Engineer: The target is a MoaD/ThiS family protein from a Leptospiraceae bacterium: MRVVQIMVFARLKEFFESDFKLELSAHEQTVDRVLAKLQTMNPAAAEVLRGCRVAINENLVDDTADVPENSILAILPPSSGG

The starting design is a 70-residue minibinder: PGMSKEKAKALVRIVLRLVINARQELKKAKKEGASKAKIKAIEKLVKEFEGFLEEAQEELKEAEEREAAQ

Backbone model:
Amino acid sequence: MRVVQIMVFARLKEFFESDFKLELSAHEQTVDRVLAKLQTMNPAAAEVLRGCRVAINENLVDDTADVPENSILAILPPSSGG
Amino acid sequence: PGMSKEKAKALVRIVLRLVINARQELKKAKKEGASKAKIKAIEKLVKEFEGFLEEAQEELKEAEEREAAQ
Repeated sequence: MRVVQIMVFARLKEFFESDFKLELSAHEQTVDRVLAKLQTMNPAAAEVLRGCRVAINENLVDDTADVPENSILAILPPSSGG
Repeated sequence: PGMSKEKAKALVRIVLRLVINARQELKKAKKEGASKAKIKAIEKLVKEFEGFLEEAQEELKEAEEREAAQ
């Protein structure tokens, strides 16, 4: 079990608190699994979450990246107009 | 209620690093004579991250205003 901090931007704040803690079981400790967990928490966010980039701490990561204990995940939704 | 001042500062720091890294990538690509397409793609990334930085800075400004109103 890992605990991480989620921080969301822009349109995602319509679906989630701007920042919150998230507990990750052993099966949920990669970026793609975290995004799936967020979608389960609020299915209305599915379209926006599908296009998001993720930064762990200060680095952009891909879907397969491991999510360390106590890391900060910034969820960066796609820009539709810019 | 909005994001705490401490968390907003952390968010600004995170996004600022992303902006700095993208700008450095752009500078390197230009110095190395990368293709116009590659340079344009990196410029788009820089612009997107600069937008997120503006958002994070607004979060910080709003957090500072809430604290100042105490």

Where do they meet?

Analyst: The binder lays two helices across target strands and loops. Target M7, F9, A55, L60, I72 and L76 offer a nonpolar surface, accompanied by charged K13, D19, R53 and E58. All structures and binding changes here are computed predictions, unconfirmed by measurement. Each variant is compared with the baseline, the best design up to that point.

Engineer: What does V15I/L18A do in the binder's first helix?

Analyst: It ranks far worse. In the baseline, binder V15 touches target F9, and L18 rests against target A55, N59 and L60. The variant has no reliable pose. Alanine may leave that patch uncovered, but the larger isoleucine could also contribute.

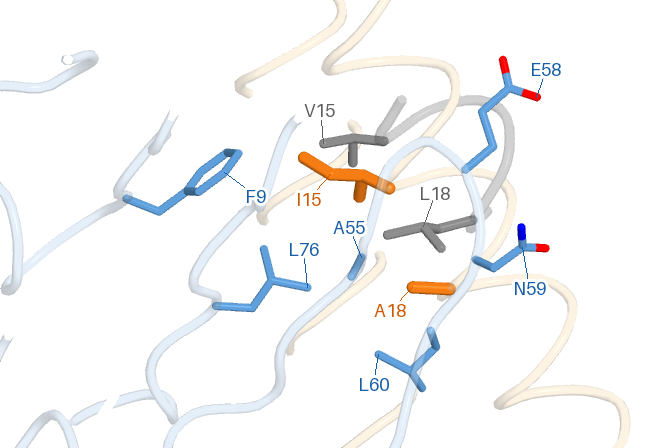
Binder V15I/L18A near target F9, A55, N59 and L60, with old side chains gray, new ones orange and target residues blue. Dashes in these pictures mark polar contacts in a single prediction; some don't hold up in repeat predictions, and the text doesn't count them.

Engineer: And I14L/E48Q, one in each helix?

Analyst: That pair is expected to reduce affinity. Binder I14 lies against target N57 and I72, while E48 forms a salt bridge with target R53 and touches S79. Leucine moves a branch and glutamine removes a charge. Either might matter, and the new pose is too uncertain to tell.

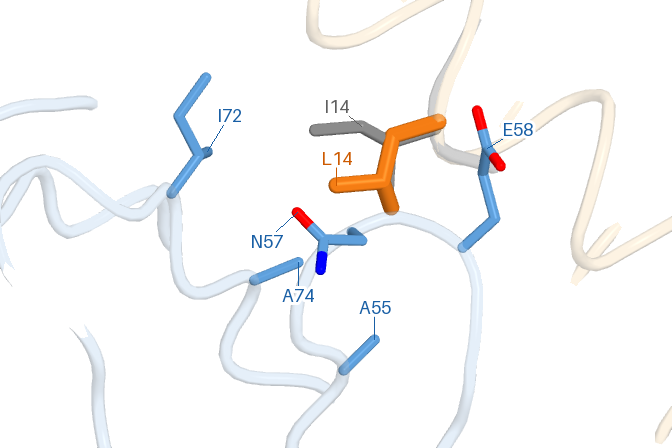
Binder I14L beside target N57 and I72.

Engineer: How does F52L fare in the second helix?

Analyst: It ranks about the same, so the baseline stays. Leucine keeps the phenylalanine's contacts with target F9 and P77 but loses L76. The pose shifts: binder V15 leaves target F9, and L18 leaves target A55. Meanwhile, binder M3 gains a backbone hydrogen bond to target S18, and E62 a salt bridge with target K13. These gains may offset the losses.

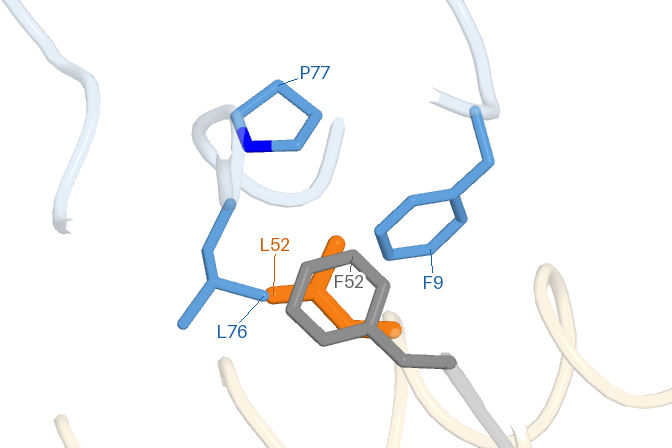
Binder F52L with target F9, L76 and P77.

Engineer: What about E48Y/F52M?

Analyst: It underperforms badly in silico. Tyrosine cannot supply the charge that pairs with target R53, and flexible methionine replaces the ring against target F9, L76 and P77. Both are plausible costs, though no dependable pose emerges to separate them.

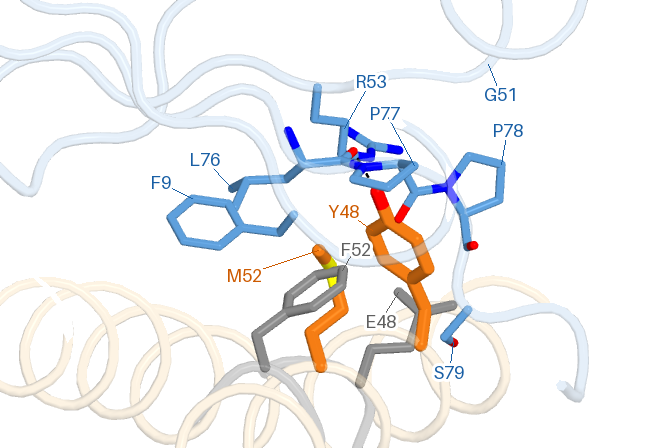
Binder E48Y/F52M near target F9, R53, L76, P77 and S79.

Engineer: Suppose the second helix takes F49A/E55F.

Analyst: Binding is predicted to diminish sharply. Binder F49 covers target L60. Binder E55 touches target F9, hydrogen-bonds to the backbone of target A10 and pairs with target K13. The variant's placement is unresolved, but alanine has little reach and phenylalanine can make neither polar bond.

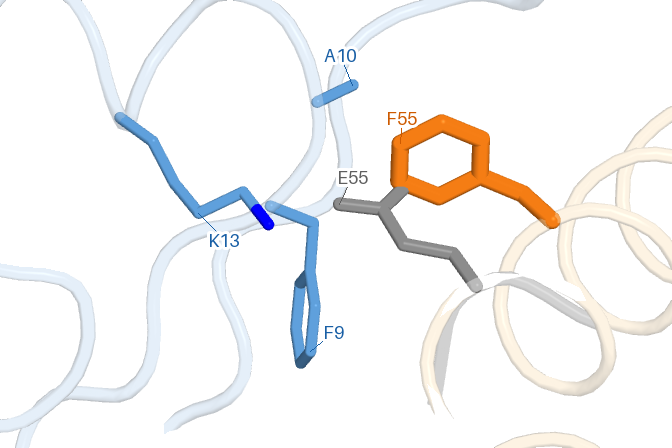
Binder E55F beside target F9, A10 and K13.

Engineer: What happens with L18F/F52W?

Analyst: This variant ranks worse. Both substitutions enlarge side chains already in contact, L18 at target A55, N59 and L60, and F52 at target F9, L76 and P77. Crowding is possible, but without a trustworthy pose it remains a guess.

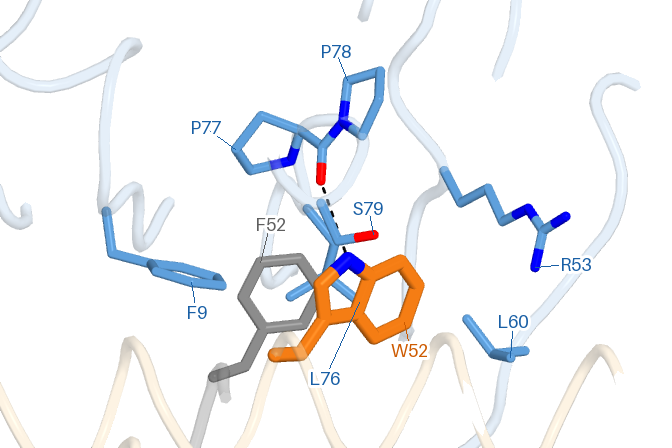
Binder F52W near target F9, L76 and P77.

Engineer: And P1N/R17Q?

Analyst: It outperforms the baseline in silico and takes its place. Binder position 1, in the opening loop, makes no lasting target contact as either residue. In the first helix, Q17 still lies against target E58 but lacks the arginine's salt bridge. That bridge appears dispensable, although the contacts do not explain the gain.

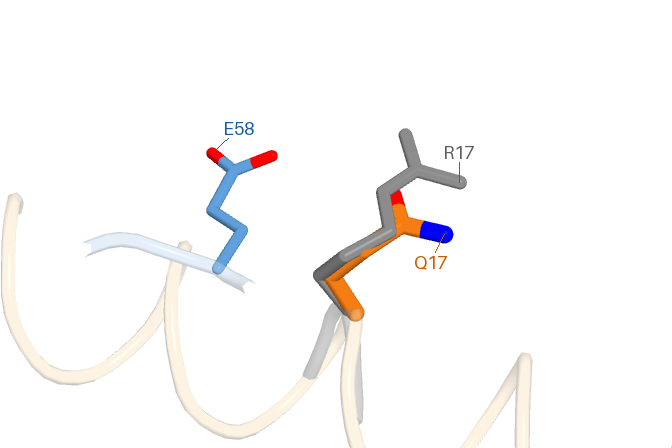
Binder R17Q next to target E58.

Engineer: Where does M3E/I14H land?

Analyst: A large reduction in affinity is expected. Binder M3 reaches from the loop to target S18 and D19, and I14 nestles against target N57, E58 and I72. Glutamate might repel D19, and polar histidine might suit I72 poorly. The variant has no convincing pose to check either idea against.

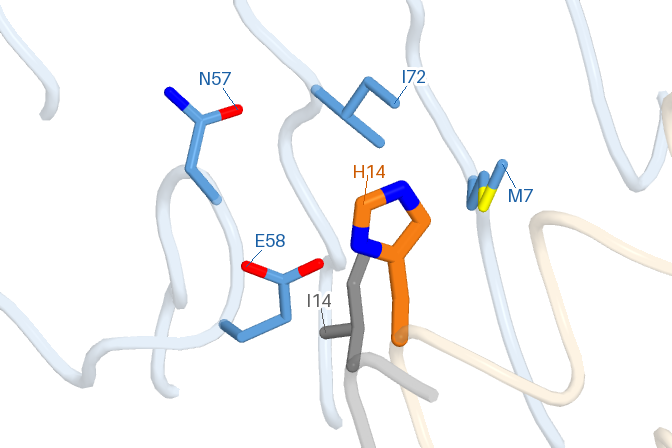
Binder I14H with target N57, E58 and I72.

Engineer: What comes of L11I/R13Y in the first helix?

Analyst: It is predicted to diminish binding. Isoleucine keeps the leucine's contacts with target M7 and F9, and tyrosine settles against target E58, which the arginine only grazes. However, binder M3 loses target S18, and binder K7 loses target M7. The binder's N-terminal end may sit less well, through either substitution.

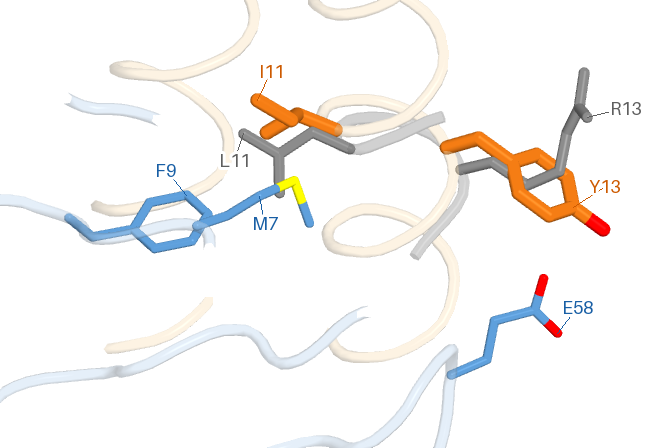
Binder L11I/R13Y near target M7, F9 and E58.

Engineer: And L11A alone?

Analyst: It ranks far better and becomes the baseline. Leucine presses against target M7 and F9, whereas alanine only brushes them. Since this substitution stands alone, the gain is its own. My inference is that the larger side chain crowds this spot and alanine lets the helix settle more comfortably.

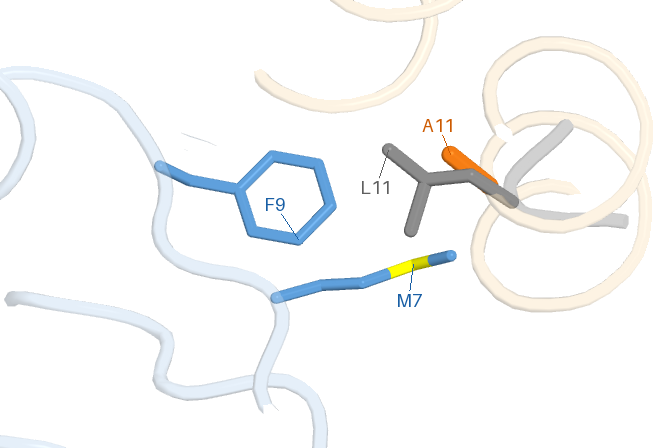
Binder L11A facing target M7 and F9.

Engineer: How about L18F/A56G?

Analyst: In silico, it underperforms by a wide margin, and its pose is uncertain. Binder L18 fits against target A55, N59 and L60, while A56 just skims target F9. A ring at 18 may be too bulky, and glycine tends to destabilize helices. Both variants containing L18F rank worse, but neither isolates it.

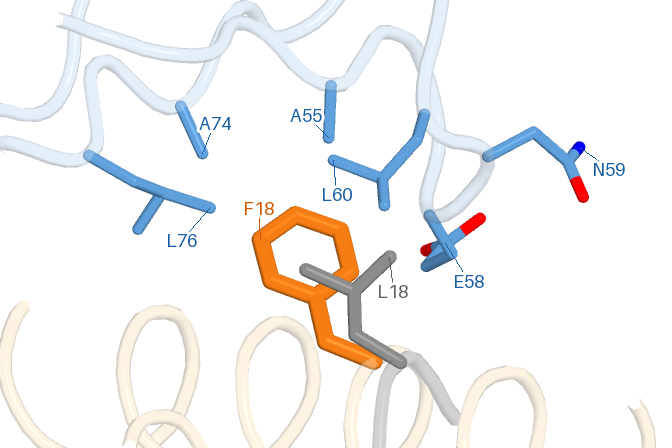
Binder L18F beside target A55, N59 and L60.

Engineer: What does E55R do?

Analyst: It is expected to reduce affinity substantially. Glutamate touches target F9, accepts a hydrogen bond from the backbone of target A10 and pairs with target K13. Arginine keeps only a faint contact with A10 and brings positive charge near the lysine. Binder A11 gains contact with target F9, but I14 loses target N57. This spot seems to need an acidic hydrogen-bond acceptor.

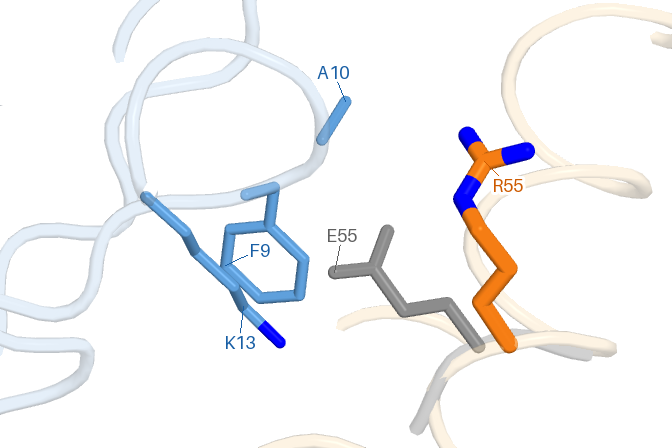
Binder E55R with target F9, A10 and K13.

Engineer: And M3N/E55L?

Analyst: This one ranks far worse too. Asparagine gives up the methionine's hold on target S18 and D19. Leucine hardly reaches target A10 and loses the glutamate's other contacts. Binder I14 also leaves target N57, and E48 loses its hydrogen bonds to target S79. The resemblance to E55R suggests that losing the glutamate hurts even without a charge reversal, though M3N may share the cost.

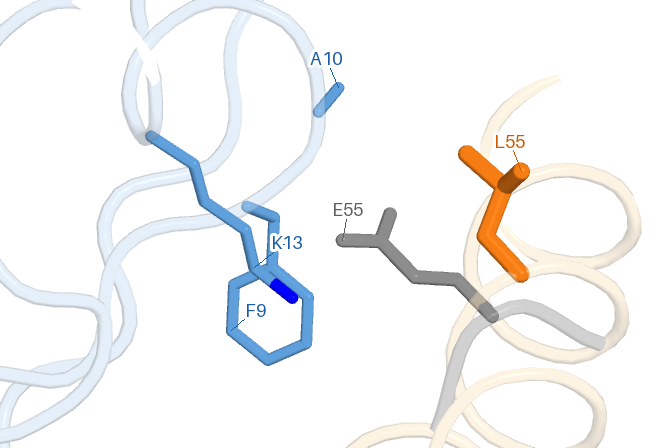
Binder E55L near target F9, A10 and K13.

Engineer: What is the prediction for E48K/F52I?

Analyst: Binding is predicted to diminish greatly. In this baseline, binder E48 hydrogen-bonds to both the side chain and backbone of target S79, and F52 rests on target F9, L76 and P77. Lysine puts positive charge near target R53, and isoleucine branches close to the backbone, perhaps fitting less well than leucine. With no credible pose, both explanations are tentative.

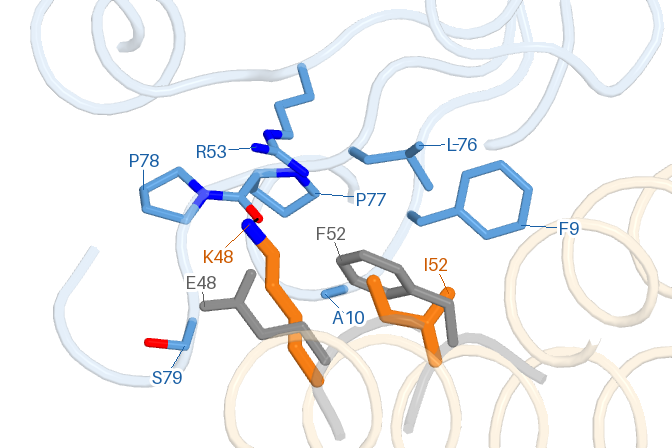
Binder E48K/F52I near target F9, R53, L76, P77 and S79.

Engineer: How does K7T/V15M perform in the first helix?

Analyst: It is expected to enhance affinity and is carried forward. Threonine retains contact with target D19 but drops the lysine's hydrogen bond to target Q5 and its contact with M7. Methionine keeps the valine's contact with target F9 and extends to L76, while binder A11 now sits against target M7. Fuller nonpolar packing may explain the gain, but neither substitution can claim it alone.

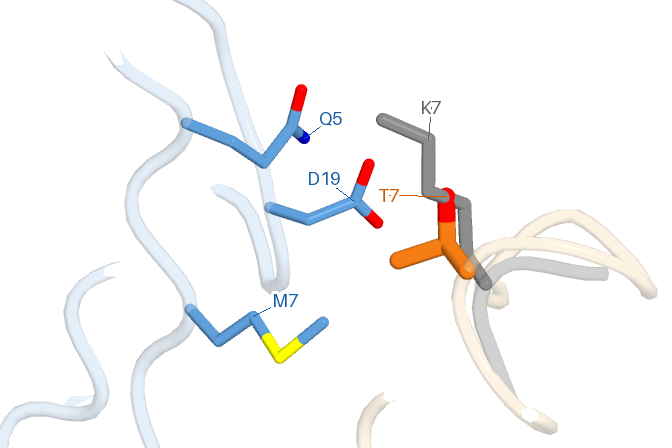
Binder K7T with target Q5, M7 and D19.

Engineer: And K5R/A10D in the same helix?

Analyst: The pair ranks better and becomes the baseline. Binder position 5 has no persistent target contact before or after. At binder position 10, alanine lightly touches target M7 and I72, whereas aspartate lies more fully against I72. Binder R13 loses its packing against target E58. Aspartate is an unusual partner for isoleucine, so the contacts offer little explanation.

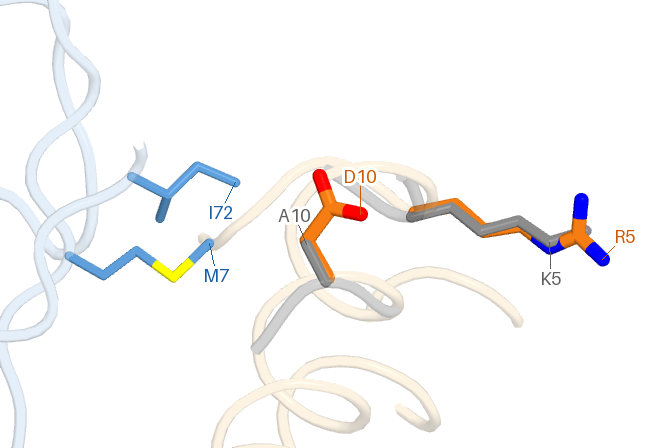
Binder K5R/A10D, shown with target M7 and I72.

Engineer: Which design is best overall?

Analyst: That one, which ranks far better than the start and has a confidently predicted interface. It carries P1N/K5R/K7T/A10D/L11A/V15M/R17Q: NGMSRETAKDAVRIMLQLVINARQELKKAKKEGASKAKIKAIEKLVKEFEGFLEEAQEELKEAEEREAAQ

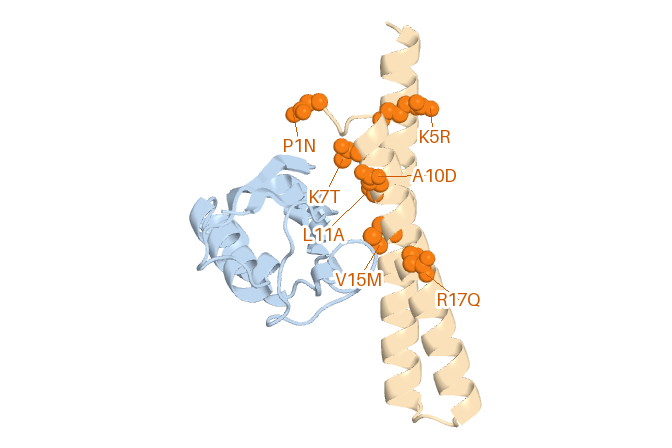
The final complex, with the target pale blue, the binder pale orange and side chains that differ from the start as orange spheres.

Engineer: What does this target want from a binder?

Analyst: The predictions favor a nonpolar center with well-matched side chains. The clearest evidence is for small alanine at binder position 11, facing target M7. The best design also places M15 against target F9 and L76, I14 against N57 and I72, L18 against A55 and N59, F49 against L60 and L76, and F52 against F9, L76 and P77. Leucine is tolerated at 52.

Around that center, the predictions favor acidic residues, above all binder E55 for target K13 and the backbone of target A10. Binder E48 engages target R53 and S79, and E59 also pairs with target K13. Binder R13 forms a salt bridge with target E58 in the final model, while position 17 can be neutral.

They disfavor arginine at binder position 55 and a return to leucine at 11. On evidence from paired substitutions only, they also argue against nonpolar residues at 55, removing the acid at 48, replacing M3 or I14, shrinking F49, and putting either alanine or phenylalanine at 18.